A nanobody against a type IV Mrr restriction endonuclease domain

The surface this nanobody covers, on a restriction endonuclease type IV Mrr domain-containing protein, is a helical face with loops beside it. It has a small hydrophobic patch, several aspartates along a helix and the loop that follows, and a glutamine and a lysine on a second loop. All structures and binding outcomes here come from computation, and none is a bench measurement.

Target sequence: MSKEMRKGTDFEQDTADFFAAVLGDDRIERRVKHGHNDRGDIAGLYVRGKRTVVECKNCNEMRLSDWVNQAEEERLNDDAEFGVVVHKRRGCGQKKFGQNYCTMTLETFAAIIAGAHELLEECNAD

Starting nanobody: QVQLQESGGGLVQAGGSLTLSCAVSGLIFDRSTLGWFRQAPGKEREFVAAINLRFNLLYYTDSVKGRFTISRDNAKNTVFLQMNSLKPEDTAVYYCAAEGASSGGNPYDPDAYKYWGQGTQVTVSS

Numbering is sequential along each chain and follows no antibody scheme. At the start, CDR2 makes most of the contacts. Binder F55 rests against target D17, F18, A21, Q94 and F97, while binder L57 covers target A21 and V22. Binder R54 forms salt bridges with target D14 and D17 and a hydrogen bond with Q94. In CDR3, G104 makes backbone hydrogen bonds with target D25 and D26. Each mutant is built on the current lead, initially this design, and compared with it. Substitutions carry forward only when a mutant takes the lead.

1. N to G at position 56, N to D at position 106 and P to E at position 107 give a large predicted loss. Binder N56 lies against target K95 in the lead, and the other two graze target G24, but the mutant has no reliable placement. The added acids may be repelled by the target's acidic loop, or glycine may loosen CDR2.

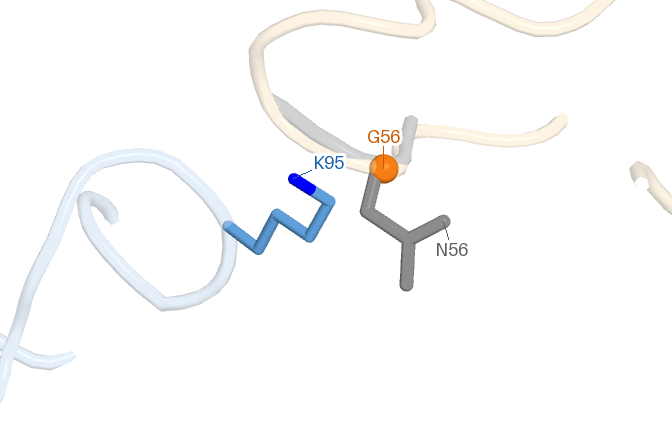
N to G at position 56 near target K95, overlaid on the earlier pose, with the old side chain gray, the new residue orange and the target blue. Dashes in these pictures mark polar contacts in a single prediction; the discussion ignores those that don't recur across predictions.

2. With R to Y at position 54, F to Y at position 55 and G to T at position 104, the mutant scores far below the current lead. Its binding geometry is uncertain. Tyrosine cannot replace arginine's salt bridges to target D14 and D17, and an extra hydroxyl at 55 may suit the hydrophobic patch poorly, though these effects cannot be separated.

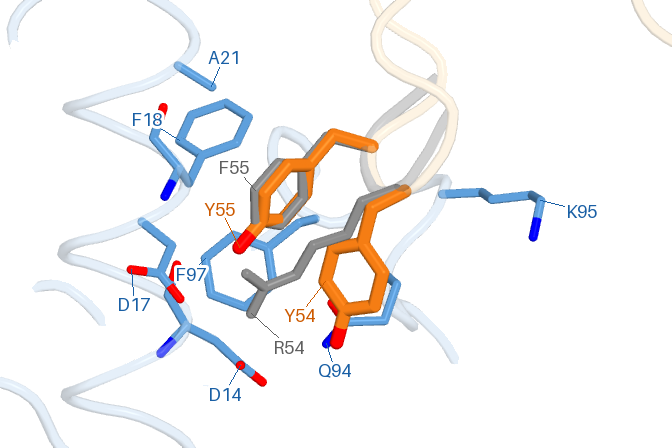
Tyrosines at binder positions 54 and 55, overlaid on the earlier pose near target D14, D17, F18 and F97.

3. L to P at position 57 is expected to hurt badly. Leucine covers target A21 and V22, whereas the proline mutant finds no dependable fit. Proline has less reach, restricts the backbone and lacks an amide hydrogen, so it probably costs hydrophobic contact, CDR2 shape or both.

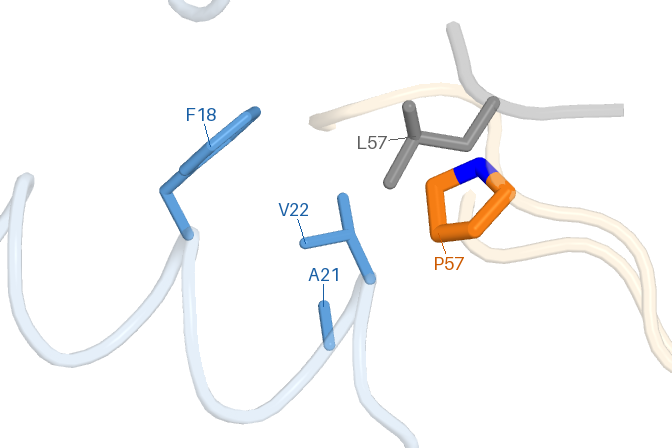
L to P at position 57, with target F18, A21 and V22.

4. S to P at position 102, G to A at position 105 and Y to R at position 108 score about level with the current lead. Positions 102 and 108 have no lasting target contact before or after. Alanine at 105 only brushes target D26, much as glycine does, so little changes at the interface.

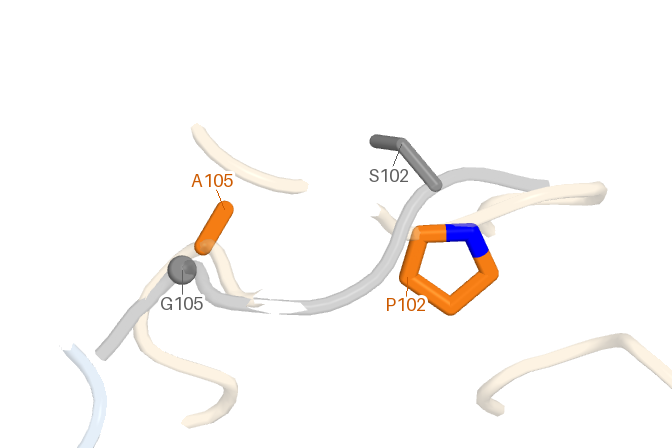
G to A at position 105 and S to P at position 102, with no target residue close enough to draw.

5. N to D at position 56, G to T at position 100 and K to D at position 114 bring no clear predicted change. Aspartate is close to asparagine in size and keeps the contact with target K95, while the other two sites stay off the target. Binder G104 loses its backbone bond to target D25 without an evident net cost.

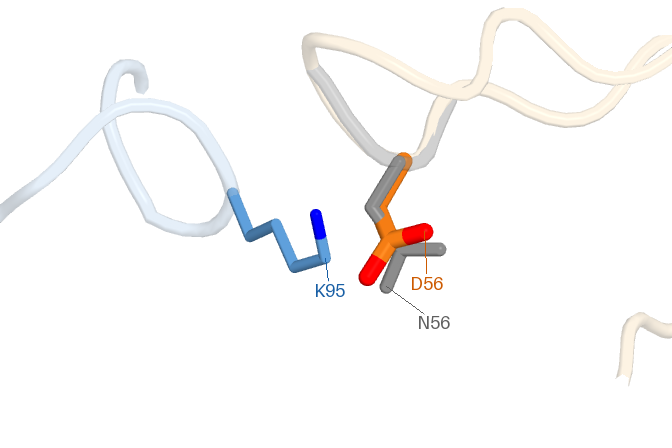
N to D at position 56, beside target K95.

6. After R to S at position 54, F to K at position 55 and N to Y at position 56, the modelled interaction gets much weaker. No trustworthy complex emerges. Serine cannot form arginine's salt bridges, lysine would bring a charge toward target F18 and F97, and tyrosine might crowd target K95. Any of these could contribute.

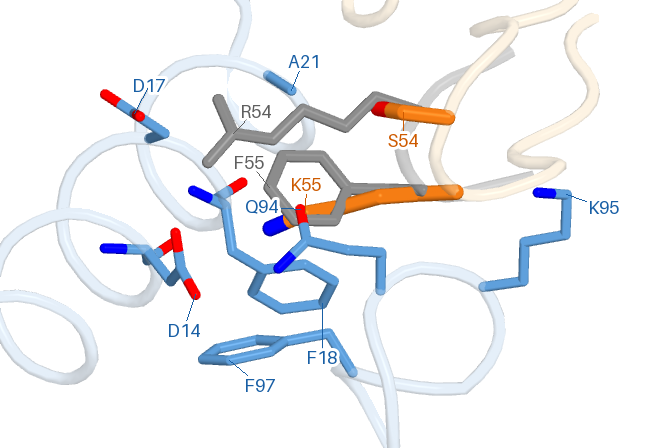
R to S at position 54 and F to K at position 55, overlaid on the earlier pose near target D14, D17, F18 and F97.

7. G to A at position 105, now alone, is expected neither to help nor to hurt. Glycine skims target G24 and D26, and alanine skims only G24. The bond from binder G104 to target D25 disappears again, suggesting that it contributes little.

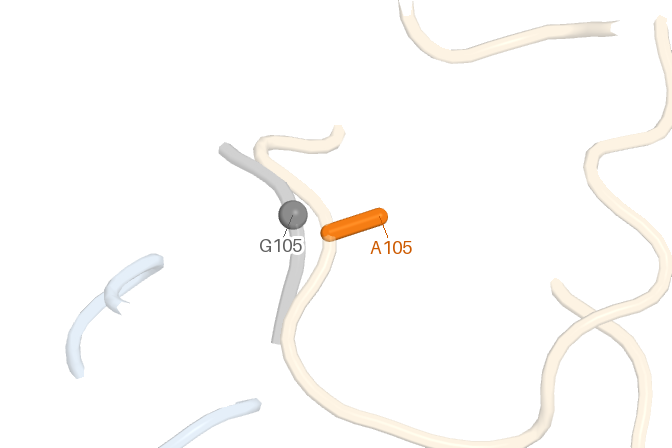
G to A at position 105, with no target residue near enough to show.

8. R to I at position 54, F to Q at position 55 and G to N at position 105 make a mutant far inferior by the score. It cannot be placed with confidence. A likely reason is that CDR2's chemistry is reversed, with a hydrophobic side chain offered to the target's aspartates and a polar one to its phenylalanines.

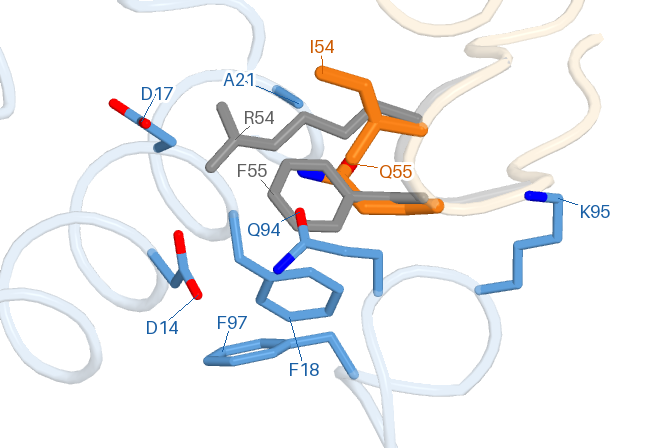
R to I at position 54 and F to Q at position 55, overlaid on the earlier pose near target D14, D17, F18 and F97.

9. L to F at position 53, S to N at position 103 and G to V at position 104 roughly tie with the current lead. Binder F53 gains a backbone hydrogen bond with target K95, and position 103 loses its faint contacts. Valine gives up glycine's bonds to target D25 and D26 but settles against A20 and A21, so gains and losses may cancel.

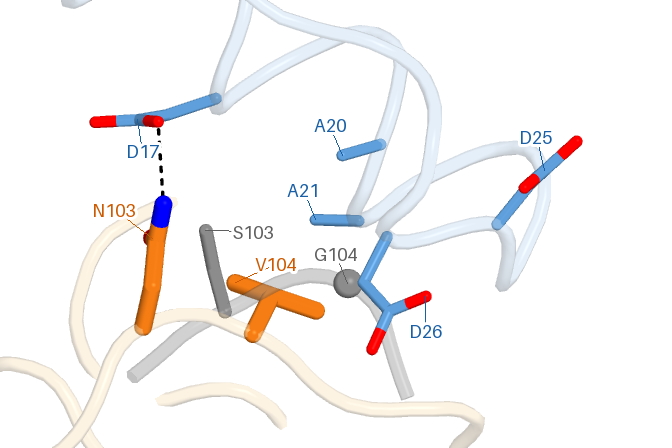
G to V at position 104 and S to N at position 103, with target D17, A20, A21, D25 and D26.

10. N to Q at position 52, R to K at position 54 and F to M at position 55 produce a large predicted loss. Each is fairly conservative, yet no convincing binding mode remains. Binder N52 only grazes target A21, so the other two are likelier causes. Lysine lacks arginine's branched hydrogen bonding group and methionine lacks a flat ring, suggesting that shape matters alongside charge and hydrophobicity.

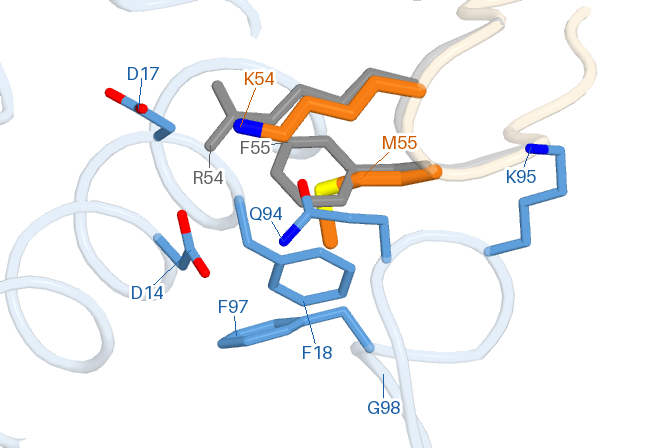
R to K at position 54 and F to M at position 55, overlaid on the earlier pose near target D14, D17, F18 and F97.

11. The mutant with F to P at position 55, Y to L at position 59 and P to Y at position 107 scores far below the current lead. Its contacts cannot be read reliably. Proline removes the aromatic ring from the hydrophobic patch, and leucine cannot supply tyrosine's hydrogen bond to the backbone of target A21. Both plausibly hurt.

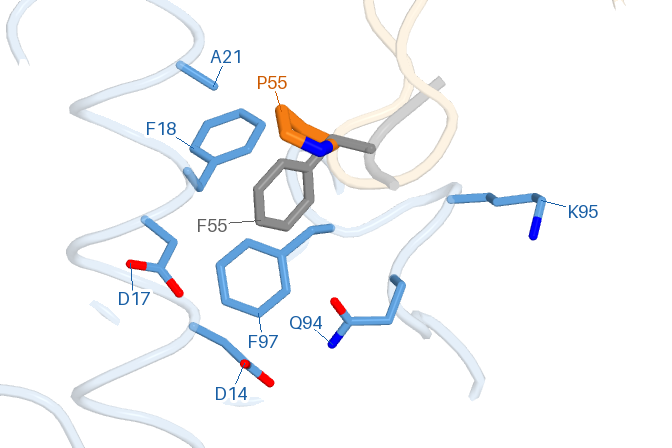
F to P at position 55, overlaid on the earlier pose near target F18, A21 and F97.

12. N to R at position 106 gives a predicted gain and becomes the current lead. Asparagine hardly reaches target G24, while the longer arginine lies against D26, where positive charge probably suits the acidic loop. The backbone bonds also rearrange: binder G104 releases target D25 and D26, and binder G105 bonds to D25.

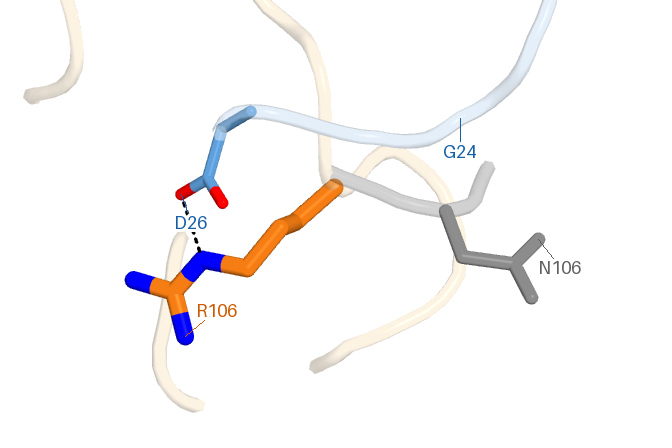
N to R at position 106, with target G24 and D26.

13. R to S at position 31, F to K at position 55 and G to S at position 104 are expected to hurt greatly. The mutant has no well-defined position on the target. In the lead, binder R31 and G104 only brush target Q94 and A21, respectively, which points to the exchange of the F55 ring for a charge as the likeliest cause.

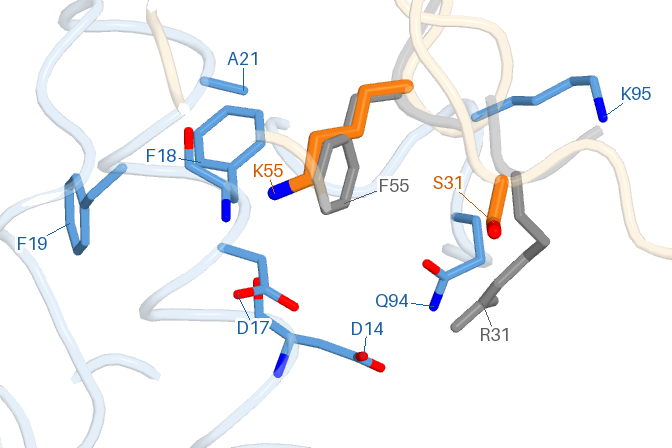
F to K at position 55 and R to S at position 31, overlaid on the earlier pose near target D17, F18, A21 and Q94.

14. With G to T at position 100, S to R at position 102 and G to A at position 105, the modelled interaction gets stronger, and all three join R106 in the current lead. Unlike serine, R102 reaches target Q13 and D17. Binder A105 trades glycine's backbone bond for contact with target A20 and D26, while binder R106 leaves D26 and T100 stays off the target. The substitutions at 100 and 105 appear in earlier neutral mutants, so arginine near the acidic helix is a plausible driver, though it is not isolated.

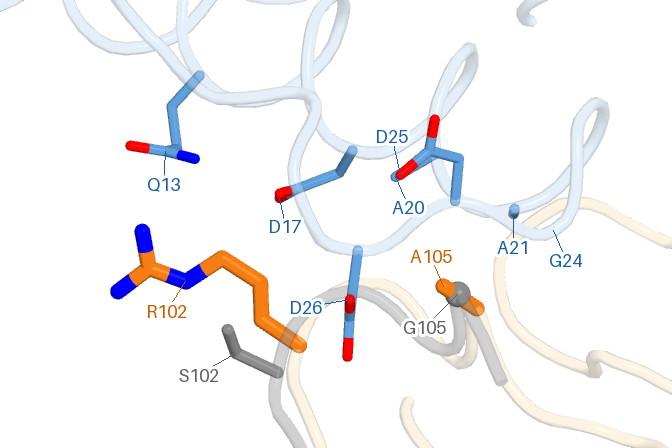
S to R at position 102 and G to A at position 105, with target Q13, D17, A20 and D26.

15. F to L at position 55, S to E at position 103 and G to R at position 104 leave the mutant far inferior by the score. The binder shifts, and L55 touches target D14, Q94 and F97, missing the ring's contacts with D17, F18 and A21. Binder R54 loses its salt bridge to target D17, E103 leaves that aspartate, and R104 finds no steady partner. New contacts, including binder N52 to target D17 and binder L57 to target F18, apparently cannot compensate. A smaller anchor and charge repulsion may both contribute.

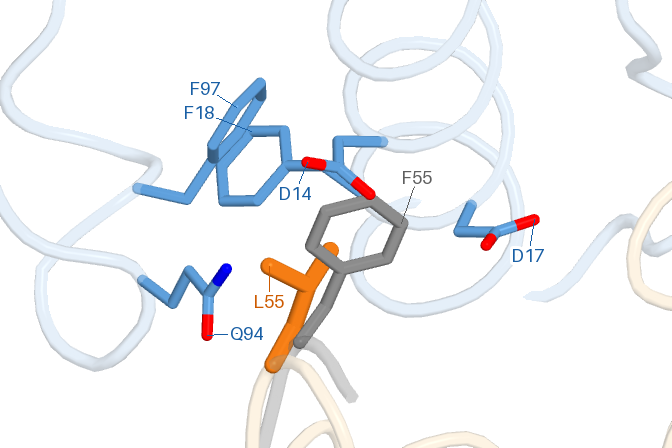
F to L at position 55, with the old binder overlaid on the new pose near target D14, D17, F18, Q94 and F97.

16. D to S at position 111 scores about the same as the current lead and is not kept. Neither residue holds a target contact. Binder R106 gains a salt bridge to target D26, perhaps worth little because exposed charges already interact well with water.

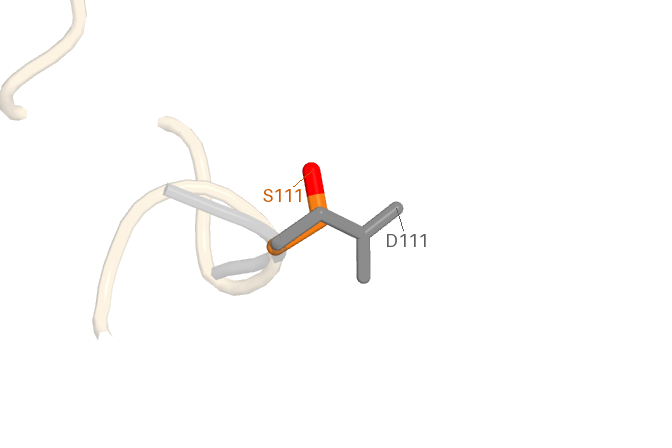
D to S at position 111, with no target residue within drawing range.

17. L to I at position 34, E to D at position 99 and A to S at position 101 score above the current lead and are kept. None has a persistent target contact before or after, so the contacts do not explain the gain. An indirect effect on loop shape is possible.

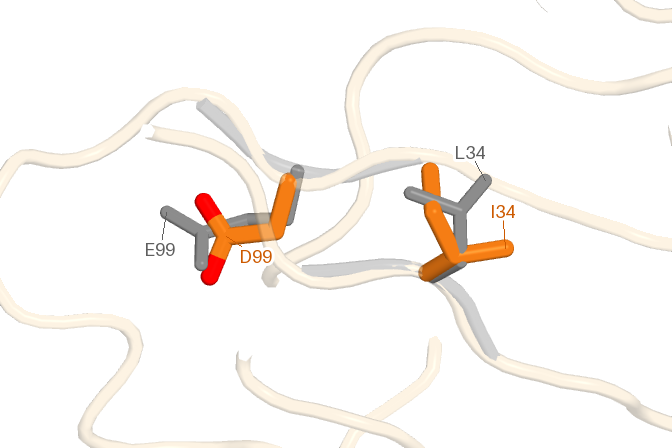
L to I at position 34 and E to D at position 99, with no target residue close enough to appear.

Mutant 17 is the best design overall and scores far above the start. It carries I34, D99, T100, S101, R102, A105 and R106, and its interface is predicted with confidence.

Final nanobody: QVQLQESGGGLVQAGGSLTLSCAVSGLIFDRSTIGWFRQAPGKEREFVAAINLRFNLLYYTDSVKGRFTISRDNAKNTVFLQMNSLKPEDTAVYYCAADTSRSGARPYDPDAYKYWGQGTQVTVSS

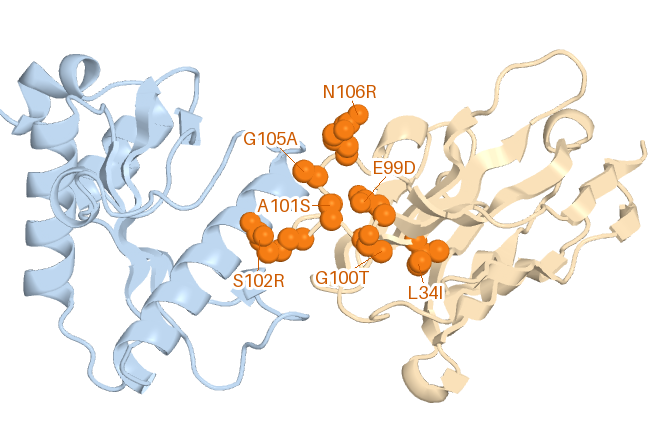
The final complex, with the target pale blue, the binder pale orange and side chains that differ from the start as orange spheres.

Against this target, the predictions favor an intact CDR2 core: phenylalanine at 55 against target F18, A21 and F97, arginine at 54 pairing with target D14 and D17, and leucine at 57 over target A21 and V22. Binder Y59 adds a hydrogen bond to the target backbone. Every mutant replacing F55 shows a large predicted loss, although each carries other substitutions, and R54 and Y59 are never changed without it.

Around that core, the predictions favor arginines in CDR3, at 102, which ends up in a salt bridge with target D17, and at 106, although its contact with target D26 comes and goes. A small alanine at 105 fits against target A20 and D26. In the final model, binder D30 and R31 add polar contacts with target K95 and Q94, respectively. What the predictions disfavor is proline at 57 and, less directly, charged, polar or smaller residues at 55, loss of arginine at 54, and new acids facing the target's aspartates.